Side-chain swaps in an antibody Fv against a lipoyl-binding domain protein

The target was a lipoyl-binding domain-containing protein from Dellaglioa, possibly a single domain of the full protein.

Target sequence: MKFNEISQLLDKIATMPFSHVEIKDGDIEIVVDQGQKNEEIVASTTEQSNVDEAIFVVKSPLVGLIHFDQSGAVGTQIIKKQVIAQIESMKLYNDIQSPVTGTVLEQLVDDGELVEFDQELFKIRIDG

Starting antibody Fv: VH: QVQLVQSGAEVKKPGASVKVSCKASGYNFTNSNIHWVRQAPGQGLEWIGKIIVIEDEPHFNQKFEDRATLTVDRSTSTVYMELSSLRSEDTAVYYCAKTKAQRLLYWGQGTTVTVSS VL: DIQMTQSPSSLSASVGDRVTITCRTSGNVYRNLAWYQQKPGKAPKLLIYNANSLADAVPSRFSGSGSGTDYTLTISSLQPEDFATYYCQHNYQLPWTFGGGTKVEIK

This is the structural model for those sequences.
């Protein structure tokens, strides 16, 4: 696998909702880990639509302190499995991934807030 | 019910410091963000900064970063805003406010600070 | 910093009029925009958050709209108690900033 092919593959992986990717091609092994770095996915297209028919509410899977990143900001277009926040519990950071591809409509809590199990964190408009 | 009660009016000379208190009640104080906003006479609103109480972590508007200090006394559920090296243009009403879901929903009554020689 | 430009700076209107106040932002705030009402000697009161969501206990004659860099507060039928100054504010990124205000006078 040539360097140009590797570069193209990495660019494609960066657009995907995976936190960990391993690719092996003969003697070449590529490991990409996105789980600890929150990259804001800049919306390439703001869909001009007046139809908000499907909304997903993301809830906290545990008790802890929420840390928002720019990737979880209101108005951000996000893809499925993209990390949009972390919950800090006992000094361990737990990724909150979007279960859907869509646009963040609301953050329902403050940055640095102590959240409870099942507490509502985000409203996401599901993009079609 | 959420209440924010601020300390009384202050008159200061240029070069002095002022420390305004904001006492919170009616909610879990430790799990809150407290913001500070000021309004000069006849002027609009200006955001000074916030403190994330649970982390004791202040964030400032760059304009105030060198002169402003935010502190917390958890035993009295009180946030303090201190502004040093006062000038006449610091004359304003200073508000504390608590957010709900990133919205400035609950406001203190305001503290008038007058800076004059 | 994102700058907020309100217009008009002041207006006079009669009871029952439809009033429109605009807020233009220097960068996209992605509907992270709030509107506040302030009466003389009082703290601001939240009216609208997230561009078009009505805060609790706020009369339905108030509404918000807009996206991108252009936002509007509308009072569909102005009442005597609506005499106040209105501010837009973004919470998209730090620092948070407010518009210069729009003073509404009722005649």
């Amino acid at each position: 696998m040539k360097f140009n092919e590797i570069s193209q593959l990495l660019d494609k992986i960066a657009t995907m909702p995976f936190s960990h990717v391993e690719i092996k091609d003969g003697d070449i092994e590529i490991v990409v880990d996105q789980g600890q770095k929150n990259e804001e996915i800049v919306a390439s297209t703001t869909e001009q639509s007046n139809v908000d028919e499907a909304i997903f509410v993301v809830k906290s899977p545990l008790v802890g302190l929420i840390h928002f990143d720019q990737s979880g900001a209101v108005g951000t277009q996000i893809i499925k499995k993209q990390v949009i926040a972390q919950i800090e519990s006992m000094k361990l950071y737990n990724d909150i991934q979007s279960p859907v591809t869509g646009t963040v409509l609301e953050q329902l809590v403050d940055d640095g807030e102590l959240v409870e199990f099942d507490q509502e964190l985000f409203k996401i408009r599901i993009d079609g | 019910q959420v209440q924010l009660v601020q300390s009384g009016a202050e008159v200061k000379k240029p070069g002095a410091s002022v420390k305004v208190s904001c006492k919170a009640s009616g909610y879990n104080f430790t799990n809150s963000n407290i913001h500070w906003v000021r309004q000069a006479p006849g002027q609009g609103l200006e955001w000074i900064g916030k403190i994330i109480v649970i982390e004791d972590e202040p964030h400032f508007n760059q304009k105030f970063e060198d002169r402003a200090t935010l502190t917390v006394d958890r035993s009295t559920s009180t946030v303090y805003m201190e502004l040093s090296s006062l000038r006449s243009e610091d004359t304003a009403v200073y508000y504390c406010a608590k957010t709900k879901a990133q919205r400035l929903l609950y406001w203190g009554q305001g503290t008038t600070v007058t800076v004059s020689s | 910093d994102i700058q907020m430009t309100q217009s008009p700076s002041s207006l006079s209107a009669s009871v029952g009029d439809r009033v429109t106040i605009t807020c233009r932002t220097s960068g996209n705030v992605y509907r992270n925009l709030a509107w506040y009402q302030q009466k003389p000697g009082k703290a601001p009161k939240l009216l609208i958050y997230n561009a078009n969501s009505l805060a609790d206990a706020v009369p339905s004659r108030f509404s918000g709209s807009g996206s991108g860099t252009d936002y509007t507060l509308t009072i569909s039928s102005l009442q005597p108690e609506d005499f106040a100054t209105y501010y837009c504010q973004h919470n998209y990124q730090l620092p948070w900033t407010f518009g210069g205000g729009t003073k509404v006078e009722i005649k």

Numbering runs sequentially along each chain. Binder residues carry H: for heavy or L: for light, and target residues have no prefix. The site comprised strand and loop residues, mainly from L65 to T76 and from L105 to L114. The structures and every shift in binding came from computation, and no measurement checked them. Each mutant was compared with the parent sequence, meaning the best design up to that point.

1. It seemed from the prediction that H:I52Y with L:Y30D left affinity lower. In the parent sequence, H:I52 rested against G112 and L:Y30 against G75. Glycine exposes flat backbone, which may have suited neither a bulkier tyrosine at the first position nor a charged aspartate at the second. The mutant could not be placed reliably, so neither swap could be singled out.

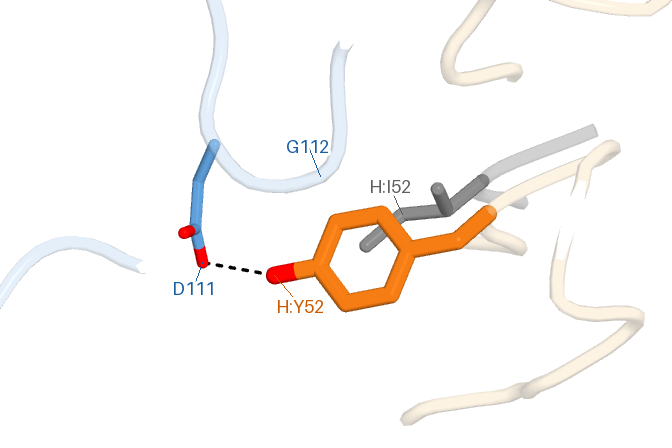
H:I52Y beside target D111 and G112, with the old side chain gray, the new one orange and target residues blue. In every panel, a dashed line is a polar contact in that particular model; the description keeps to bonds found in a majority of the models.

2. When the binder carried H:T99R, its predicted affinity fell sharply. H:T99, in CDR-H3, had hydrogen-bonded to D110, and the mutant had no dependable pose. Arginine can pair with aspartate, but it was probably too long for a space that threonine already spanned.

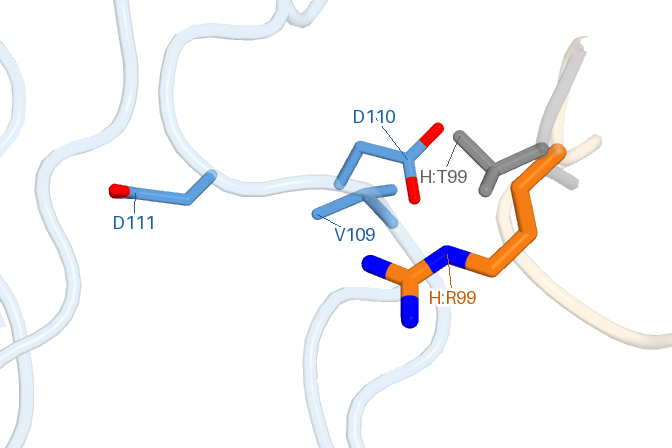
H:T99R laid onto the parent's pose, with target V109, D110 and D111.

3. In the event of H:N33Q, affinity was expected to decrease. H:N33, in CDR-H1, had hydrogen-bonded to the backbone of D111. Glutamine keeps the amide but adds a methylene, which may have carried it past that backbone partner. The mutant's own contacts remained uncertain.

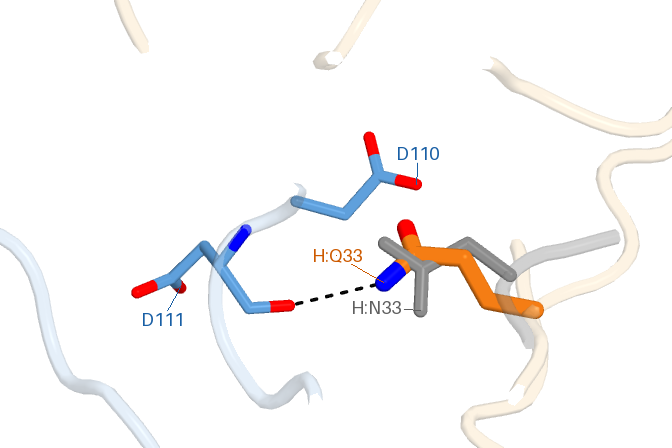
H:N33Q near target D110 and D111.

4. H:A101I appeared to leave computed affinity far lower. The methyl group of H:A101, in CDR-H3, had nestled against L108, and no trustworthy arrangement emerged with isoleucine. A hydrophobic neighbor evidently did not guarantee room for a larger, branched side chain.

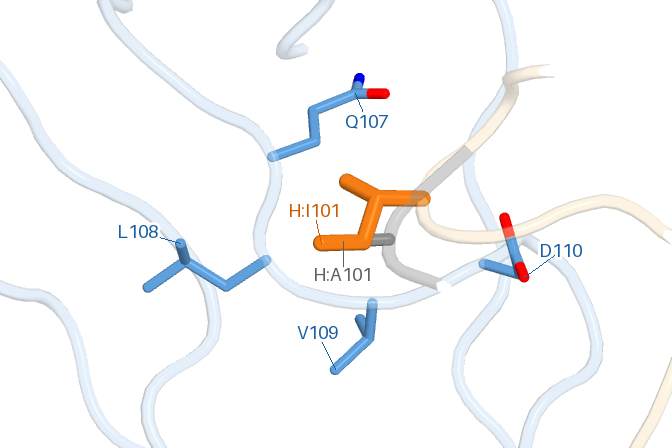
H:A101I with target Q107, L108, V109 and D110.

5. With the binder carrying L:Y30W and L:N50F, modelled affinity fell. L:Y30 had lain against G75, while L:N50, in CDR-L2, had only grazed L105 and E106. Larger aromatic groups may have crowded the light chain's side of the interface, but the mutant's placement was too uncertain to tell.

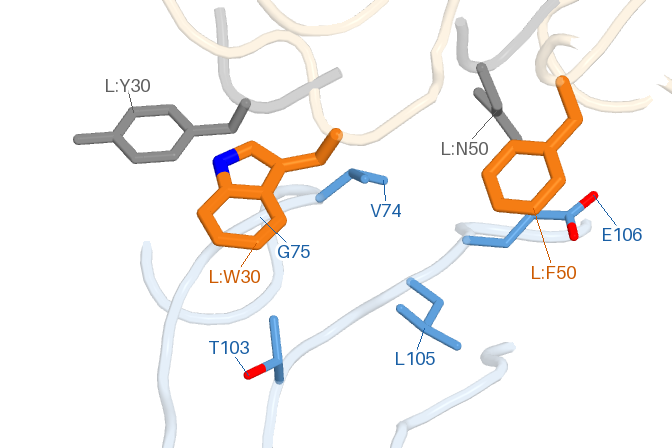
L:Y30W and L:N50F near target V74, G75, L105 and E106.

6. Given L:Y30L and L:R31L, affinity was predicted to increase greatly. In CDR-L1, L:L30 only brushed V74, G75 and T76, where tyrosine had packed against G75, and position 31 traded a faint contact with L105 for one with V74. Elsewhere, the H:A101 backbone gained a hydrogen bond to D110 and L:Y92 settled against Q70 and A73, although L:N32 lost its packing against V74. The benefit probably came from the Fv seating differently, and it could not be divided between the swaps. Both entered the parent sequence.

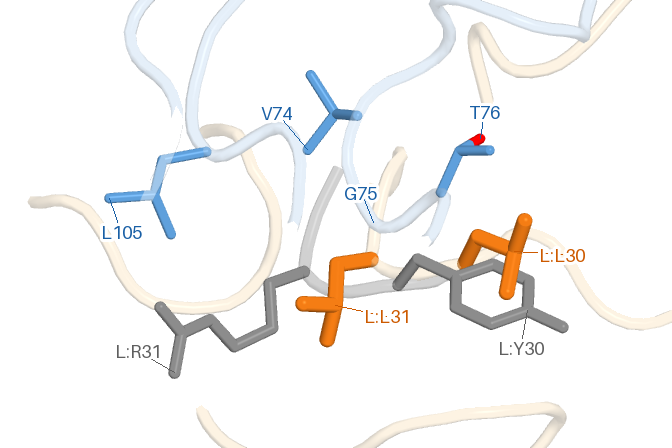
L:Y30L and L:R31L with target V74, G75, T76 and L105.

7. It seemed that L:N32G left predicted affinity higher. Asparagine had hydrogen-bonded to the V74 backbone, whereas glycine scarcely reached that residue. In exchange, L:L31 formed a backbone-to-backbone hydrogen bond with V74, L:L30 packed against T76, and H:Q102 bonded to the D111 backbone. Removing a side chain apparently let the loop lie closer to the target. The swap was carried forward.

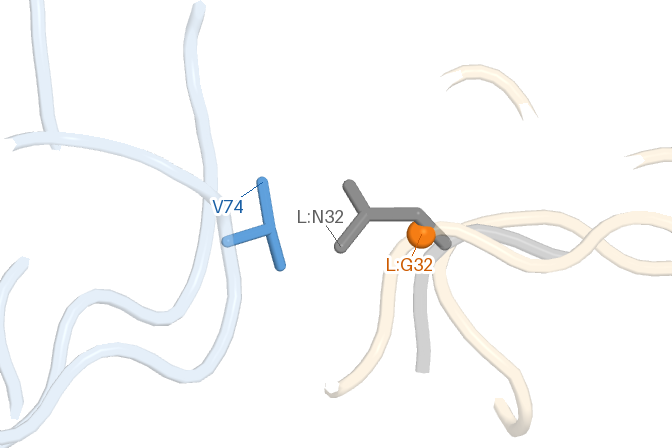
L:N32G beside target V74.

8. When the binder carried H:N28D and L:Q93Y, its computed affinity held about steady. Heavy position 28, in CDR-H1, made no lasting target contact in either form, and light position 93, in CDR-L3, merely skimmed Q70 before and after. Such peripheral positions presumably had little to gain or lose. The parent sequence stayed unchanged.

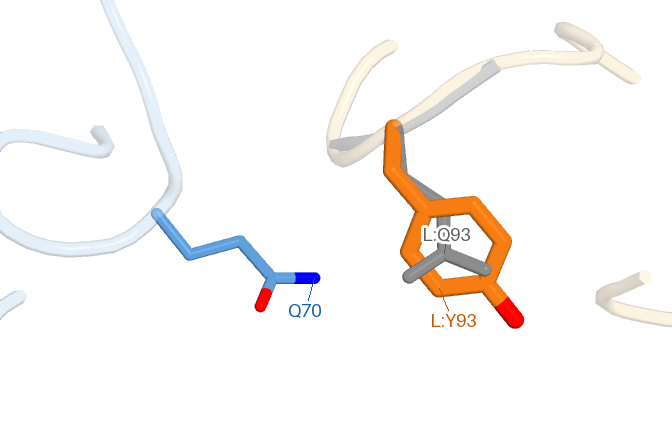
L:Q93Y beside target Q70.

9. In the event of L:N50Q with L:Y92R, affinity was expected to decrease steeply. L:N50 had packed against V74, while glutamine instead bonded to the L105 backbone and leaned on E106, which also gained a salt bridge from H:R103. Arginine, however, lost tyrosine's hydrogen bond to Q70 and its packing against Q70 and A73. H:Q102 also lost its packing against D110 and its bond to D111, and L:L30 slipped off T76. The gains around E106 apparently could not repay these losses, though neither swap was isolated.

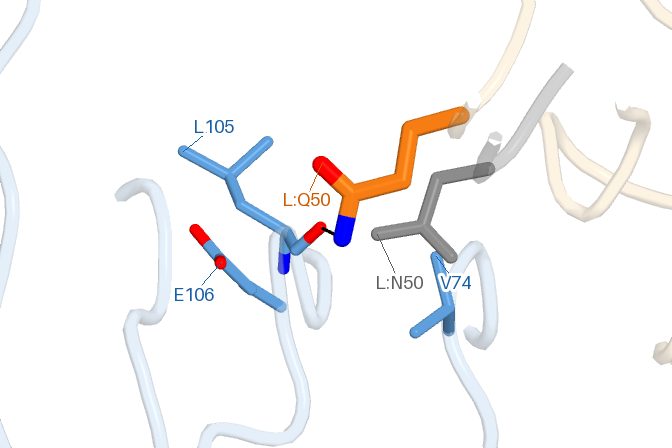
L:N50Q with target V74, L105 and E106.

10. H:N33S with L:L30V appeared to leave modelled affinity far lower. Serine lost the hydrogen bond to the D111 backbone. Valine still packed against G75 but no longer against T76, and the backbone bond between L:L31 and V74 disappeared. Both side chains were plausibly too short, and either swap could have accounted for much of the drop.

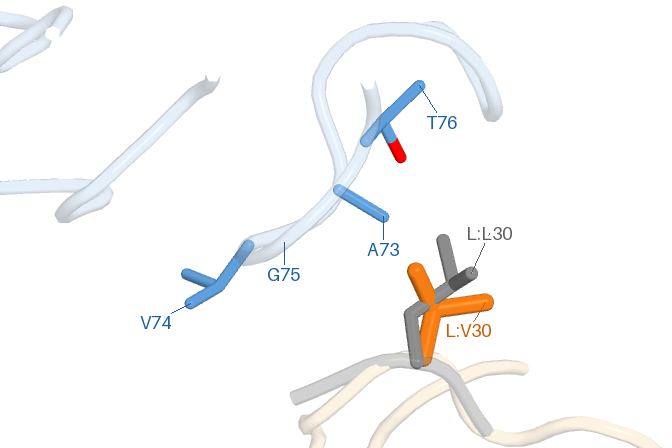
L:L30V with target A73, V74, G75 and T76.

11. With the binder carrying H:E55T and L:Q93Y, predicted affinity rose. H:E55, in CDR-H2, had packed against L65 but sat near the like-charged E88. Threonine removed that charge and kept only a glancing contact with L65, while H:N31 stopped packing against E113. Light position 93 again just skimmed Q70. Because L:Q93Y had been part of the neutral mutant 8, relief of repulsion was a plausible explanation, although H:E55T was never tried alone. Both swaps joined the parent sequence.

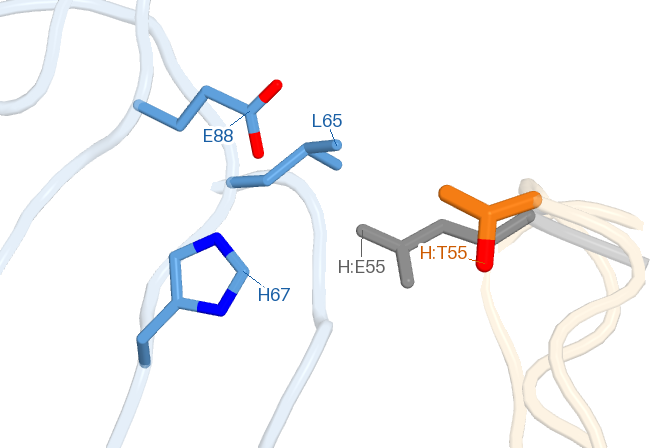
H:E55T near target L65, H67 and E88.

12. Given H:A101Y and H:Q102T, affinity was computed to decrease greatly. H:A101 had fitted against L108, and both residues had bonded to D110 through their backbones. H:Q102 had also packed against F68 and D110 and hydrogen-bonded to Q107 and the D111 backbone. The mutant yielded no reliable pose. Tyrosine may have been too large, as isoleucine seemed to be, and threonine too short to replace glutamine.

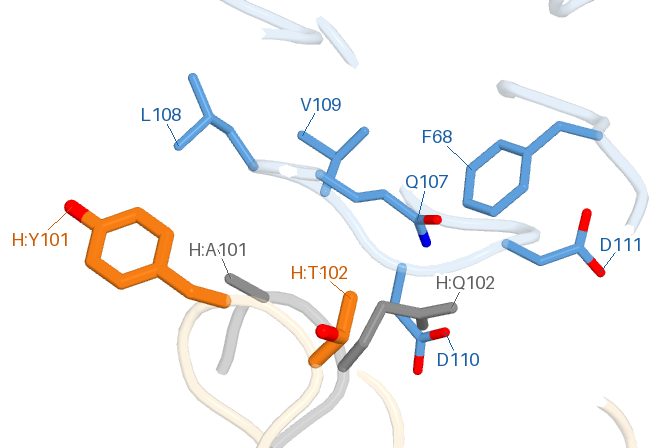
H:A101Y and H:Q102T with target F68, Q107, L108, D110 and D111.

13. It seemed that L:N50L left predicted affinity far lower. Leucine kept the packing against V74 and added E106, and the salt bridge between H:R103 and E106 appeared again. Meanwhile H:Q102 lost its packing against F68 and its bond to the D111 backbone. As in mutant 9, a shift toward E106 may have pulled CDR-H3 away from more valuable contacts.

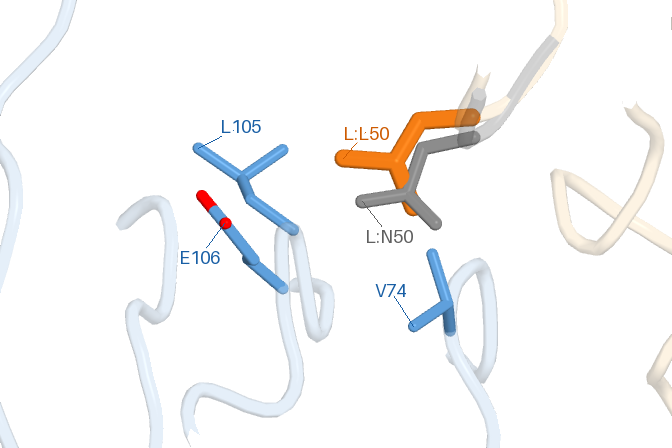
L:N50L with target V74, L105 and E106.

14. When the binder carried L:G32N, its modelled affinity fell. Where glycine had hardly met V74, the restored asparagine hydrogen-bonded to its backbone. However, L:L31 lost its own backbone bond to V74, L:L30 its packing against T76, and H:Q102 its packing against D110. This reversal supported the inference that a side chain here obstructed a closer fit.

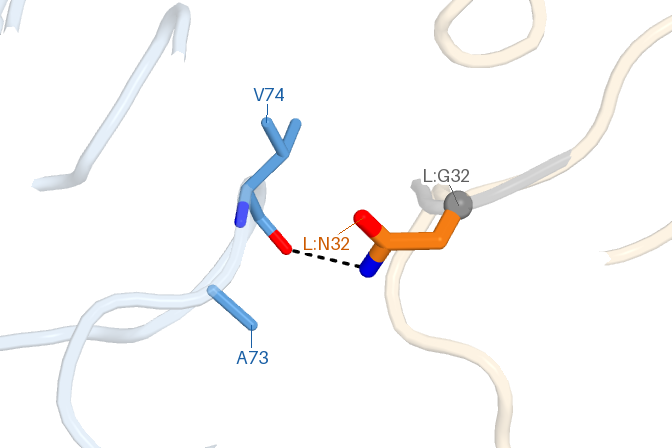
L:G32N near target A73 and V74, with the old binder laid onto the new pose.

The best design was mutant 11, which carried H:E55T, L:Y30L, L:R31L, L:N32G and L:Q93Y. It was predicted to bind far better than the starting Fv, and its interface was modelled with confidence.

Final sequence: VH: QVQLVQSGAEVKKPGASVKVSCKASGYNFTNSNIHWVRQAPGQGLEWIGKIIVITDEPHFNQKFEDRATLTVDRSTSTVYMELSSLRSEDTAVYYCAKTKAQRLLYWGQGTTVTVSS VL: DIQMTQSPSSLSASVGDRVTITCRTSGNVLLGLAWYQQKPGKAPKLLIYNANSLADAVPSRFSGSGSGTDYTLTISSLQPEDFATYYCQHNYYLPWTFGGGTKVEIK

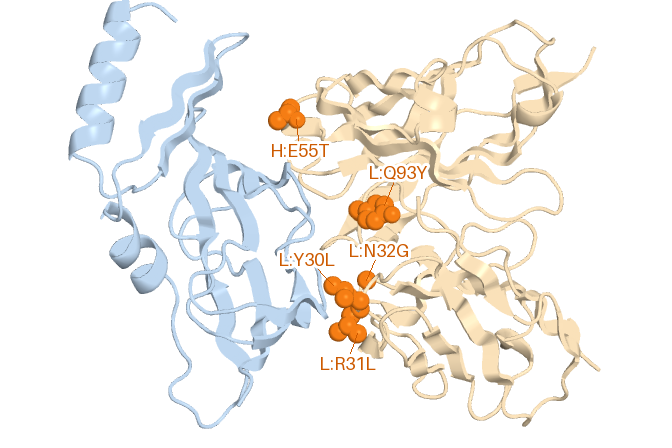
The whole final complex, with the target pale blue, the binder pale orange and side chains that differ from the start as orange spheres.

On the heavy chain, the predictions favored closely fitted polar contacts around D110 and D111. These came from asparagine at H:33, threonine at H:99 and glutamine at H:102, with a small alanine at H:101 against L108. H:I52 covered G112, and a neutral residue at H:55 appeared to suit the neighborhood of E88. The H:K50 salt bridge to D111, H:N31 on L114, and H:I54 on L65 and L114 also belonged to the interface but were never varied.

On the light chain, the predictions favored leucines at L:30 and L:31 with glycine at L:32, laying CDR-L1 along V74 to T76, together with asparagine at L:50 against V74 and tyrosine at L:92 against Q70 and A73. They argued against added bulk at H:99 or H:101, a changed side-chain length at H:33, and new contacts with E106 made at the expense of those held by H:Q102.